The target was a LytTR family transcriptional regulator DNA-binding domain-containing protein from Catenibacterium, possibly just one domain of it.

Target sequence: MNHIIYIHTHEHLTTIYTKEKNYHLYKPLKVVLKEIGSKQIVQINKNTCINTRYITKINQLDIYLNLEIFKLSYKYKNKFYEALKKKSEDF

Starting minibinder: GEYYEYNFLTFTVDDKKNGDIVVINLPRSLSKEEKIEKLVEVAKNSDLSDEAKEEIMRKAEKIKSQ

Folding the sequences together gives this model.
Amino acid sequence: MNHIIYIHTHEHLTTIYTKEKNYHLYKPLKVVLKEIGSKQIVQINKNTCINTRYITKINQLDIYLNLEIFKLSYKYKNKFYEALKKKSEDF
Amino acid sequence: GEYYEYNFLTFTVDDKKNGDIVVINLPRSLSKEEKIEKLVEVAKNSDLSDEAKEEIMRKAEKIKSQ
Repeated sequence: MNHIIYIHTHEHLTTIYTKEKNYHLYKPLKVVLKEIGSKQIVQINKNTCINTRYITKINQLDIYLNLEIFKLSYKYKNKFYEALKKKSEDF
Repeated sequence: GEYYEYNFLTFTVDDKKNGDIVVINLPRSLSKEEKIEKLVEVAKNSDLSDEAKEEIMRKAEKIKSQ
């Protein structure tokens, strides 16, 4: 499973959106995240995780992945920015 | 902490005039020239302030000089 862009869940159906195809799993979001095990995948609200590799811009609580805008909830704001800073490389 | 292996470099540019944080991801596999080309491409974005464009171009020049 390559090139994960974002993950969204509704009830117990979790969908992994990739560049190639989407995967539909009858599993809770937390189980899917544990199975993937990627530190690039960060939760931004109760139903959605994004791959920080594809973020292009952030304006307040709007996270842009090219053409799509994802909403960052206040509850997840601090952990999201902490994760983003850990991925920055020193020059 | 324990790190998952990352195949890309991430840096951010704070575009304070627009209230934006611009996020630039450079795959580690890119050549020096390709990294510069990507940064120049981002800097051509008409939505960026002049200060943000200048910061991106300074990064590209730093890479060119290494």

All structures and binding effects described here were computed, and none was measured.

## Mutant 1: positions 2 and 10

The binder received isoleucine in place of Glu2, which grazed the target's Lys39, and serine in place of strand residue Thr10, which lay against the target's Lys87. The predicted effect was neutral, so the starting design remained the parent. Ser10 gained a backbone hydrogen bond to Lys87 and touched the target's Ser88, while Ile2 found no partner. Gains and losses elsewhere may have cancelled.

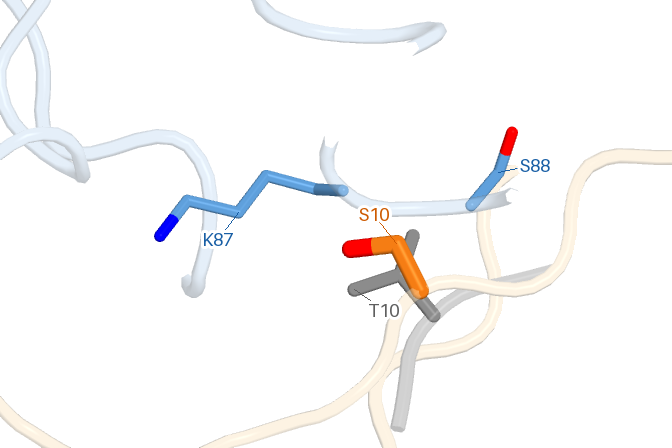
Serine in place of Thr10 near the target's Lys87 and Ser88, with the old side chain gray, the new one orange and target residues blue. In every panel, a dashed line is a polar contact in that particular model; a bond that most other predictions lack is treated as absent in the text.

## Mutant 2: positions 2 and 59

Leucine went in place of both the binder's Glu2 and its helical Lys59, which rested on the target's Phe91. The calculation had no real preference, and the parent stayed. Leu2 reached the target's Met1 and Glu35, perhaps offsetting the loss of position 59's contact with Phe91.

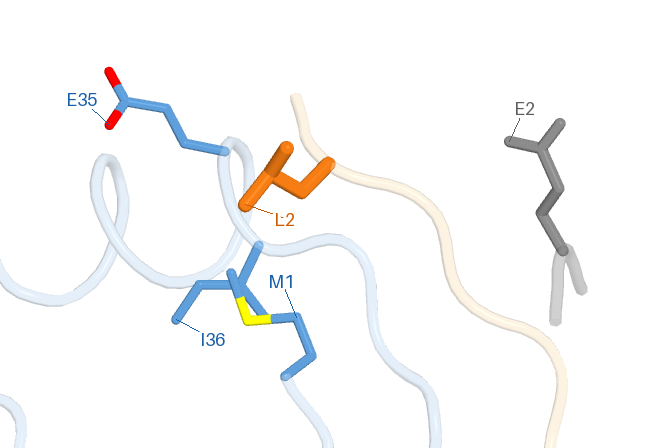
Leucine in place of Glu2 near the target's Met1, Glu35 and Ile36, with the old binder overlaid on the new pose.

## Mutant 3: positions 10, 19 and 23

This mutant had histidine in place of Thr10, serine in place of Gly19 and tyrosine in place of Val23. In the binder's second strand, Gly19 hydrogen-bonded through its backbone to the target's Asn59, while Val23 paired with the target's Thr56 and touched Ile55 and Ile58. The mutant was predicted to bind more weakly and was dropped. It could not be placed reliably. Tyrosine may have been too bulky for valine's site, though any of the edits could have been responsible.

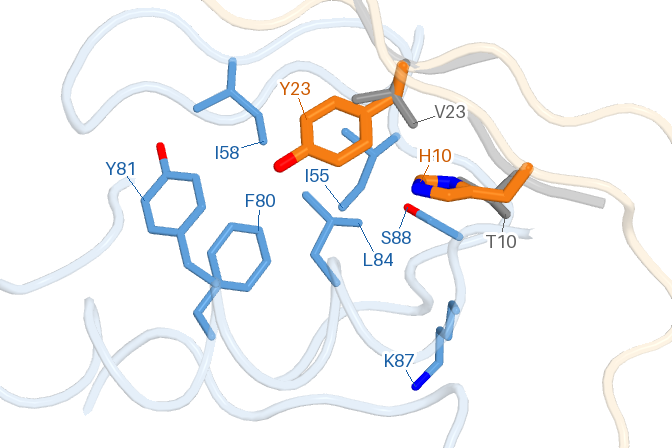
Tyrosine in place of Val23 and histidine in place of Thr10, overlaid on the earlier pose near the target's Ile55, Ile58, Leu84 and Lys87.

## Mutant 4: positions 6 and 8

Lysine came in place of the binder's Tyr6, which touched the target's Gln40 and Lys87, and arginine in place of Phe8, which touched Gln40 and Arg53. The calculation disfavored the pair, and the parent was kept. No dependable pose emerged. Trading two rings for positive charges beside the target's arginine and lysine plausibly replaced packing with repulsion.

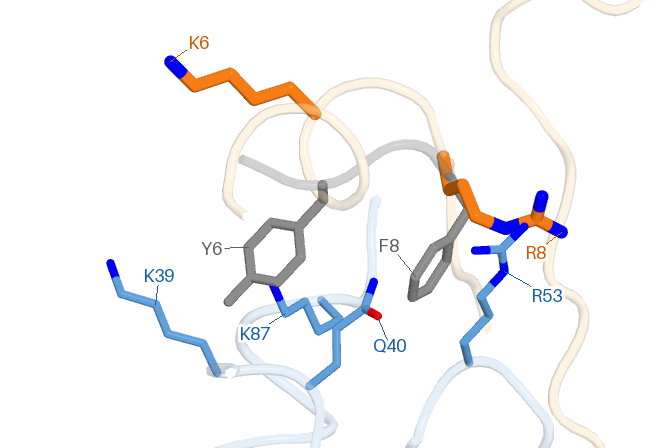
Arginine in place of Phe8 and lysine in place of Tyr6, by the target's Lys39, Gln40, Arg53 and Lys87.

## Mutant 5: positions 9, 23 and 28

The edits were phenylalanine in place of Leu9, isoleucine in place of Val23 and glycine in place of Arg28. Of these binder residues, only Val23 consistently met the target, at Ile55, Thr56 and Ile58. Inferior by the score, the mutant was discarded. Its placement was uncertain, so contacts offered no explanation, although this was another enlargement of Val23.

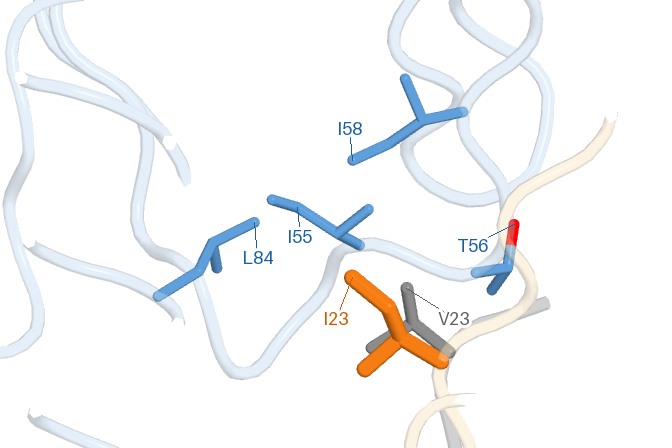
Isoleucine in place of Val23 among the target's Ile55, Thr56, Ile58 and Leu84.

## Mutant 6: positions 3, 4 and 8

The binder took glutamate in place of Tyr3, arginine in place of Tyr4 and methionine in place of Phe8. Tyr3 had no regular partner, Tyr4 brushed the target's Ser38 and Gln40, and Phe8 lay against Gln40 and Arg53. Predicted binding hardly moved, and the parent stood. Neither new loop residue engaged the target. Met8 lost Gln40 but kept Arg53, suggesting that an uncharged chain could substitute for the ring.

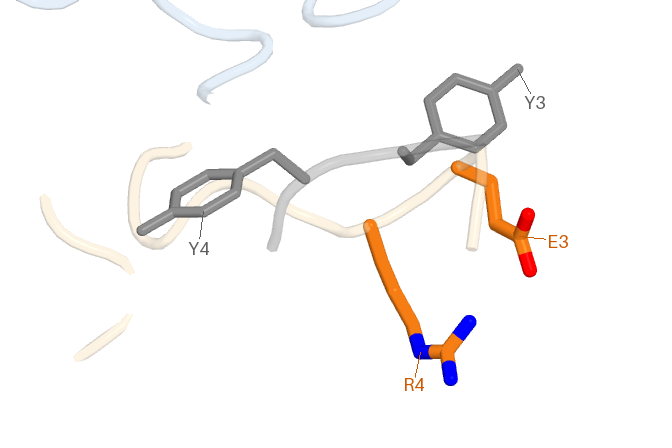
Arginine in place of Tyr4 and glutamate in place of Tyr3, with the old binder overlaid on the new pose and no target residue close enough to draw.

## Mutant 7: position 10

The only edit was isoleucine in place of the binder's Thr10, next to the target's Lys87. It was level by the score and was not adopted. Ile10 added the target's Thr52 and Leu84 and a backbone bond to Lys87. However, the binder's Tyr6 and Asn25 lost interactions, which may have erased the gain.

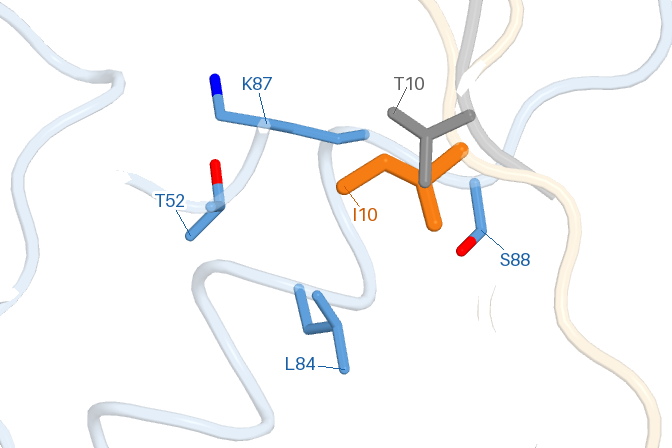
Isoleucine in place of Thr10 near the target's Thr52, Leu84, Lys87 and Ser88.

## Mutant 8: position 22

Isoleucine went in place of Val22, a residue of the binder's second strand that just reached the target's Thr56. This mutant was predicted to bind more tightly and became the parent. Ile22 lay against the target's Lys57. Its extra carbon probably reached the nonpolar stem of the lysine, while its branched shape still suited a strand.

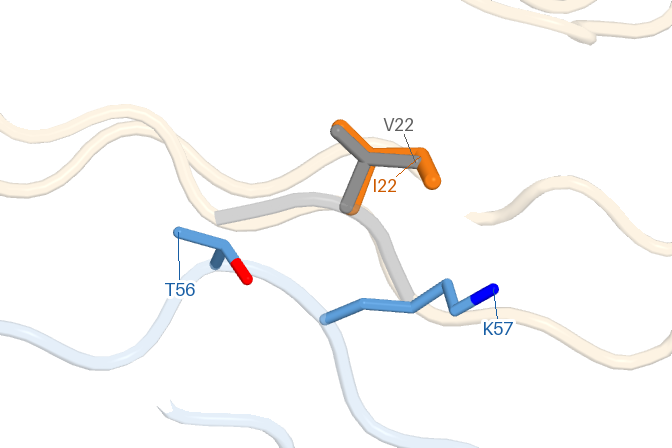
Isoleucine in place of Val22 beside the target's Thr56 and Lys57.

## Mutant 9: positions 12 and 21

Leucine was put in place of both Thr12 and Ile21. The binder's Thr12 had no lasting contact, whereas Ile21 paired with the backbone of the target's Ile58 and touched Tyr81. The predicted effect was positive, and both edits were kept. Leu12 settled against Leu84, Lys85 and Ser88 at the end of a target helix. Leu21 retained the pairing and shifted its side chain from Tyr81 to Ile58. Better nonpolar burial was the likely reason, though the edits were not separated.

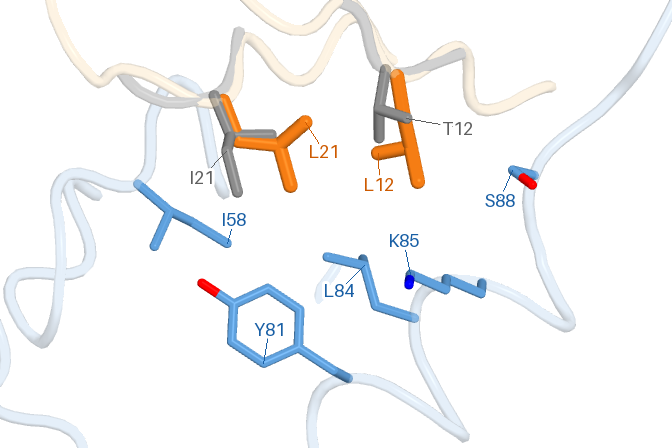
Leucine in place of Ile21 and Thr12, with the target's Ile58, Tyr81, Leu84, Lys85 and Ser88.

## Mutant 10: positions 5, 20 and 62

This binder carried valine in place of Glu5, lysine in place of Asp20 and tyrosine in place of Lys62. Glu5 had hydrogen-bonded to the backbone of the target's Lys39, Asp20 had engaged Lys57 and Asn59, and Lys62 had skimmed Phe91. The calculation strongly disfavored the mutant, and it was dropped. With no trustworthy pose the cause stayed open, but a positive charge beside the target's Lys57 was a natural suspect.

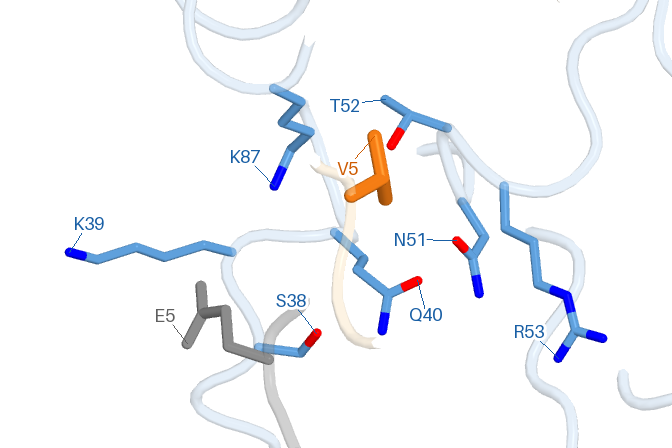
Valine in place of Glu5, overlaid on the earlier pose near the target's Ser38, Lys39, Gln40 and Arg53.

## Mutant 11: position 3

Asparagine went in place of the binder's Tyr3, a loop residue without a consistent target partner. The predicted effect was negligible, leaving the parent unchanged. Asn3 did not engage the target either, which probably explained the indifference.

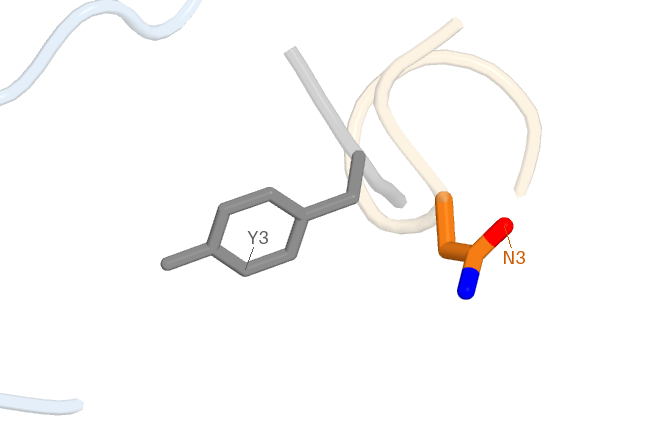
Asparagine in place of Tyr3, with no target residue near enough to draw.

## Mutant 12: positions 8 and 9

The binder's first strand received tyrosine in place of Phe8, which touched the target's Gln40 and Arg53, and methionine in place of Leu9, which by now touched Glu89. Superior by the score, this became the parent. Tyr8 kept the ring's contacts and added hydrogen bonds to the target's Thr52 and Lys87, while Met9 stayed on Glu89. The new hydroxyl offered a plausible explanation, but methionine may have contributed too.

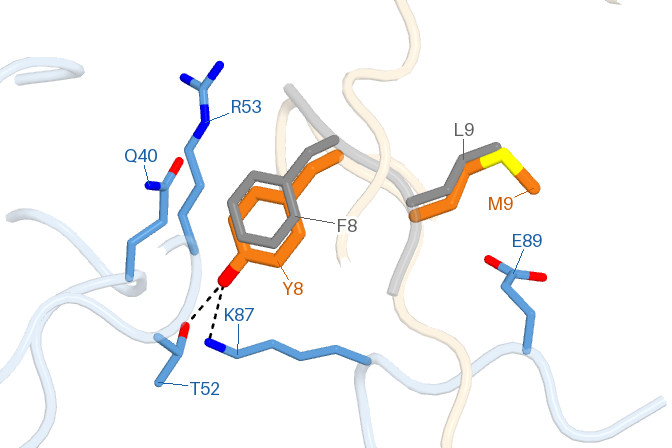
Tyrosine in place of Phe8 and methionine in place of Leu9, with the target's Gln40, Thr52, Arg53, Lys87 and Glu89.

## Mutant 13: positions 9, 11 and 21

Here the binder had arginine in place of Met9 and tryptophan in place of Phe11, both neighbors of the target's Glu89, and tyrosine in place of Leu21, the partner of Ile58. It was predicted to bind much more weakly and was set aside. Arg9 formed a salt bridge with Glu89, Trp11 met the target's Phe91, and Tyr21 turned from Ile58 to Tyr81. The binder's Thr10 traded its backbone bond to Glu89 for one to Lys87 and, like Leu12, lost the target's Ser88. The larger side chains may have displaced the first strand, at a cost the salt bridge could not repay.

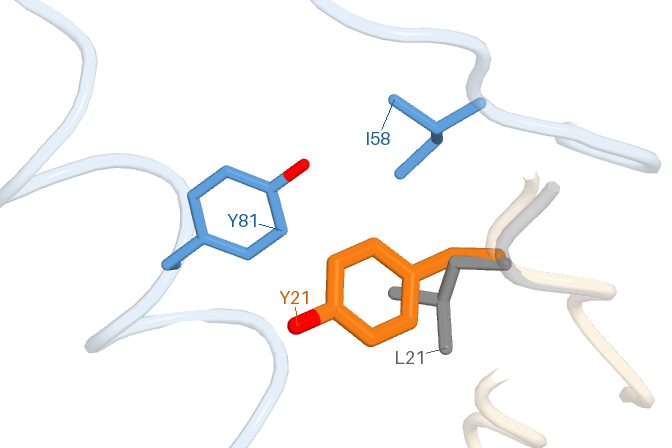
Tyrosine in place of Leu21 near the target's Ile58 and Tyr81.

## Mutant 14: positions 5 and 9

Asparagine came in place of the binder's Glu5, which leaned on the target's Lys39, and leucine in place of Met9, beside Glu89. The predicted effect was negative, so the parent was retained. Asn5 only grazed the target's Gln40, and Leu9 still touched Glu89. Methionine may have fitted better than leucine, but these contacts did not settle the cause.

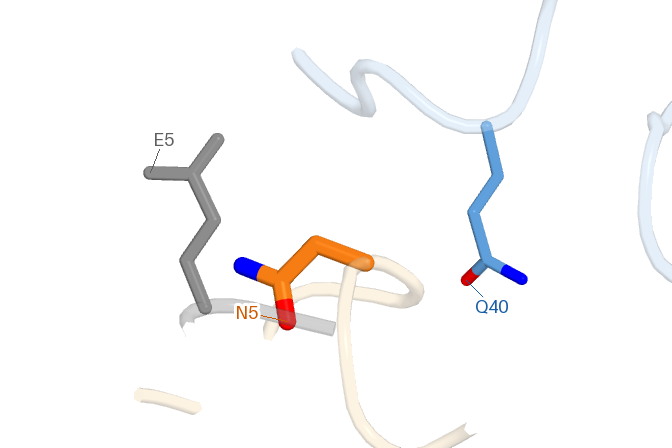
Asparagine in place of Glu5 near the target's Gln40, with the old binder overlaid on the new pose.

## Mutant 15: position 20

Glutamine went in place of the binder's Asp20, which made a salt bridge with the target's Lys57 and a hydrogen bond to Asn59. The calculation disfavored this edit, and it was not kept. Gln20 lost both bonds, and the binder's neighboring Gly19 and Ile22 also lost their contacts. The short, negatively charged aspartate apparently anchored this stretch of strand.

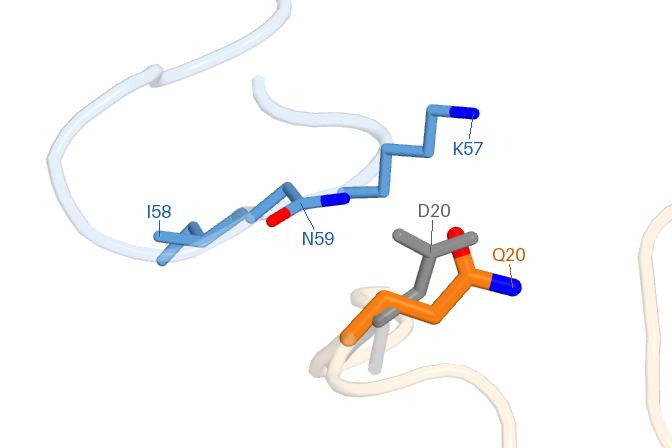
Glutamine in place of Asp20 beside the target's Lys57, Ile58 and Asn59.

## Mutant 16: positions 19, 20 and 21

The binder took isoleucine in place of both Gly19 and Leu21, and glutamine in place of Asp20. These residues had held the target's Lys57, Ile58 and Asn59. The mutant was far inferior by the score and was discarded. No convincing complex was modelled. Gln20 had already been unfavorable alone, and a branched residue at position 19 may have strained a backbone shape that glycine allowed.

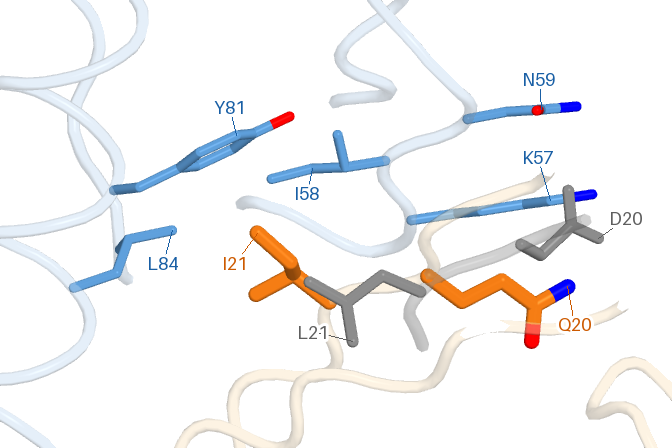
Isoleucine in place of Leu21 and glutamine in place of Asp20, near the target's Lys57, Ile58, Asn59, Tyr81 and Leu84.

## Mutant 17: positions 2, 3 and 27

The edits were histidine in place of Glu2, asparagine in place of Tyr3 and aspartate in place of Pro27. The binder's Glu2 and Pro27 had only brushed the target's Lys39 and Arg53, respectively, and Tyr3 had no partner. The calculation favored this mutant, making it the parent. None of the new residues held the target consistently, so contacts did not explain the gain. Asn3 alone had been neutral, which pointed to the other edits or to the combination.

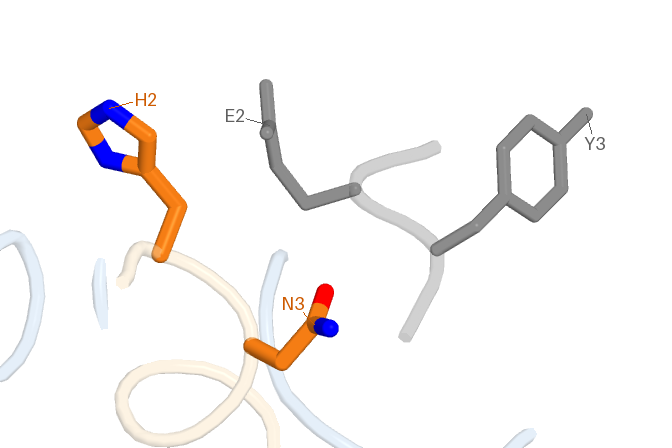
Asparagine in place of Tyr3 and histidine in place of Glu2, with the old binder overlaid on the new pose and no target residue close enough to draw.

## Mutant 18: positions 5, 39 and 66

The binder received alanine in place of Glu5, phenylalanine in place of helical Leu39 and leucine in place of terminal Gln66. Only Glu5 had touched the target, lightly, at Lys39 and Gln40. The mutant was predicted to bind more tightly, and all three edits were kept. The new side chains stayed off the interface, but the binder's Lys59 gained a hydrogen bond to the backbone of the target's Phe91, and Ile63 came against that residue. The benefit may have been indirect, through the seating of the binder's second helix.

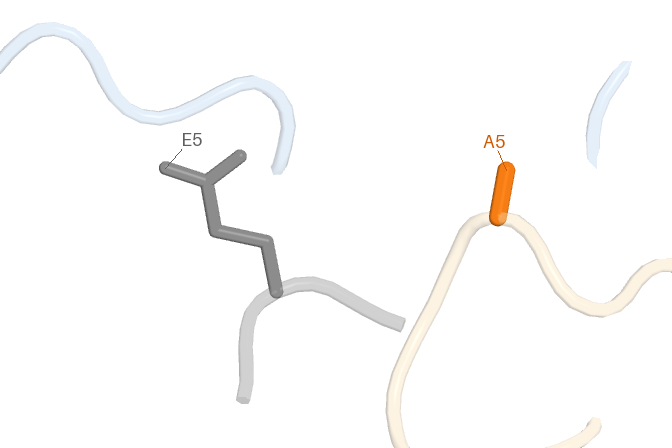
Alanine in place of Glu5, with the old binder overlaid on the new pose and no target residue close enough to draw.

## What the target wants

Mutant 18 was the best design overall, far superior to the start by the score and with a confidently modelled interface.

Final sequence: GHNYAYNYMTFLVDDKKNGDLIVINLDRSLSKEEKIEKFVEVAKNSDLSDEAKEEIMRKAEKIKSL

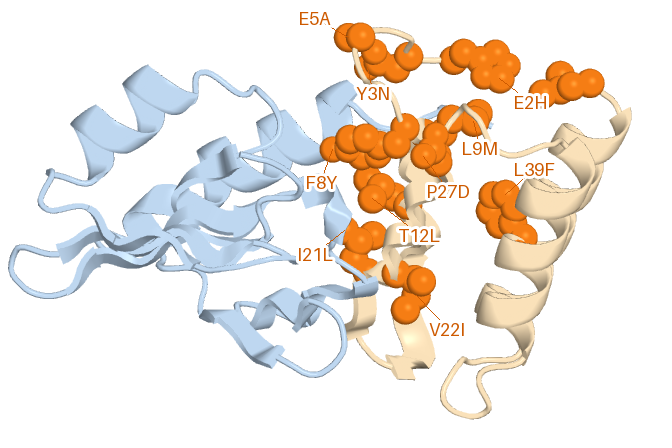
The final complex, with the target pale blue, the binder pale orange and side chains that differ from the start as orange spheres.

The predictions favored a binder whose second strand paired with the target's Thr56 and Ile58 through Val23 and Leu21, flanked by hydrogen bonds from Gly19 to the target's Asn59 and from Asn25 to its backbone around Arg53. The clearest side-chain preferences, each tested alone, were aspartate at binder position 20 and isoleucine at 22, both addressing the target's Lys57.

On the first strand, the favored combinations put tyrosine at position 8 to pack and hydrogen-bond among the target's Gln40, Thr52, Arg53 and Lys87, methionine at 9 beside Glu89, and leucine at 12 against Leu84. Thr10 paired with the backbone of Glu89, although serine and isoleucine had been tolerated there earlier. The binder's Phe11, Lys59, Lys62 and Ile63 gathered around the target's Phe91. Its N-terminal residues accepted varied chemistry, and the contacts that His2 and Asn3 made with the target's Lys86, Lys87 and Glu89 in the final model had been absent when those edits entered.

The calculations argued against giving up the negative charge at binder position 20. Less certainly, because the edits came in groups, they also disfavored positive charges at 6 and 8, replacing Gly19, enlarging Val23, and crowding positions 9, 11 and 21 with larger side chains.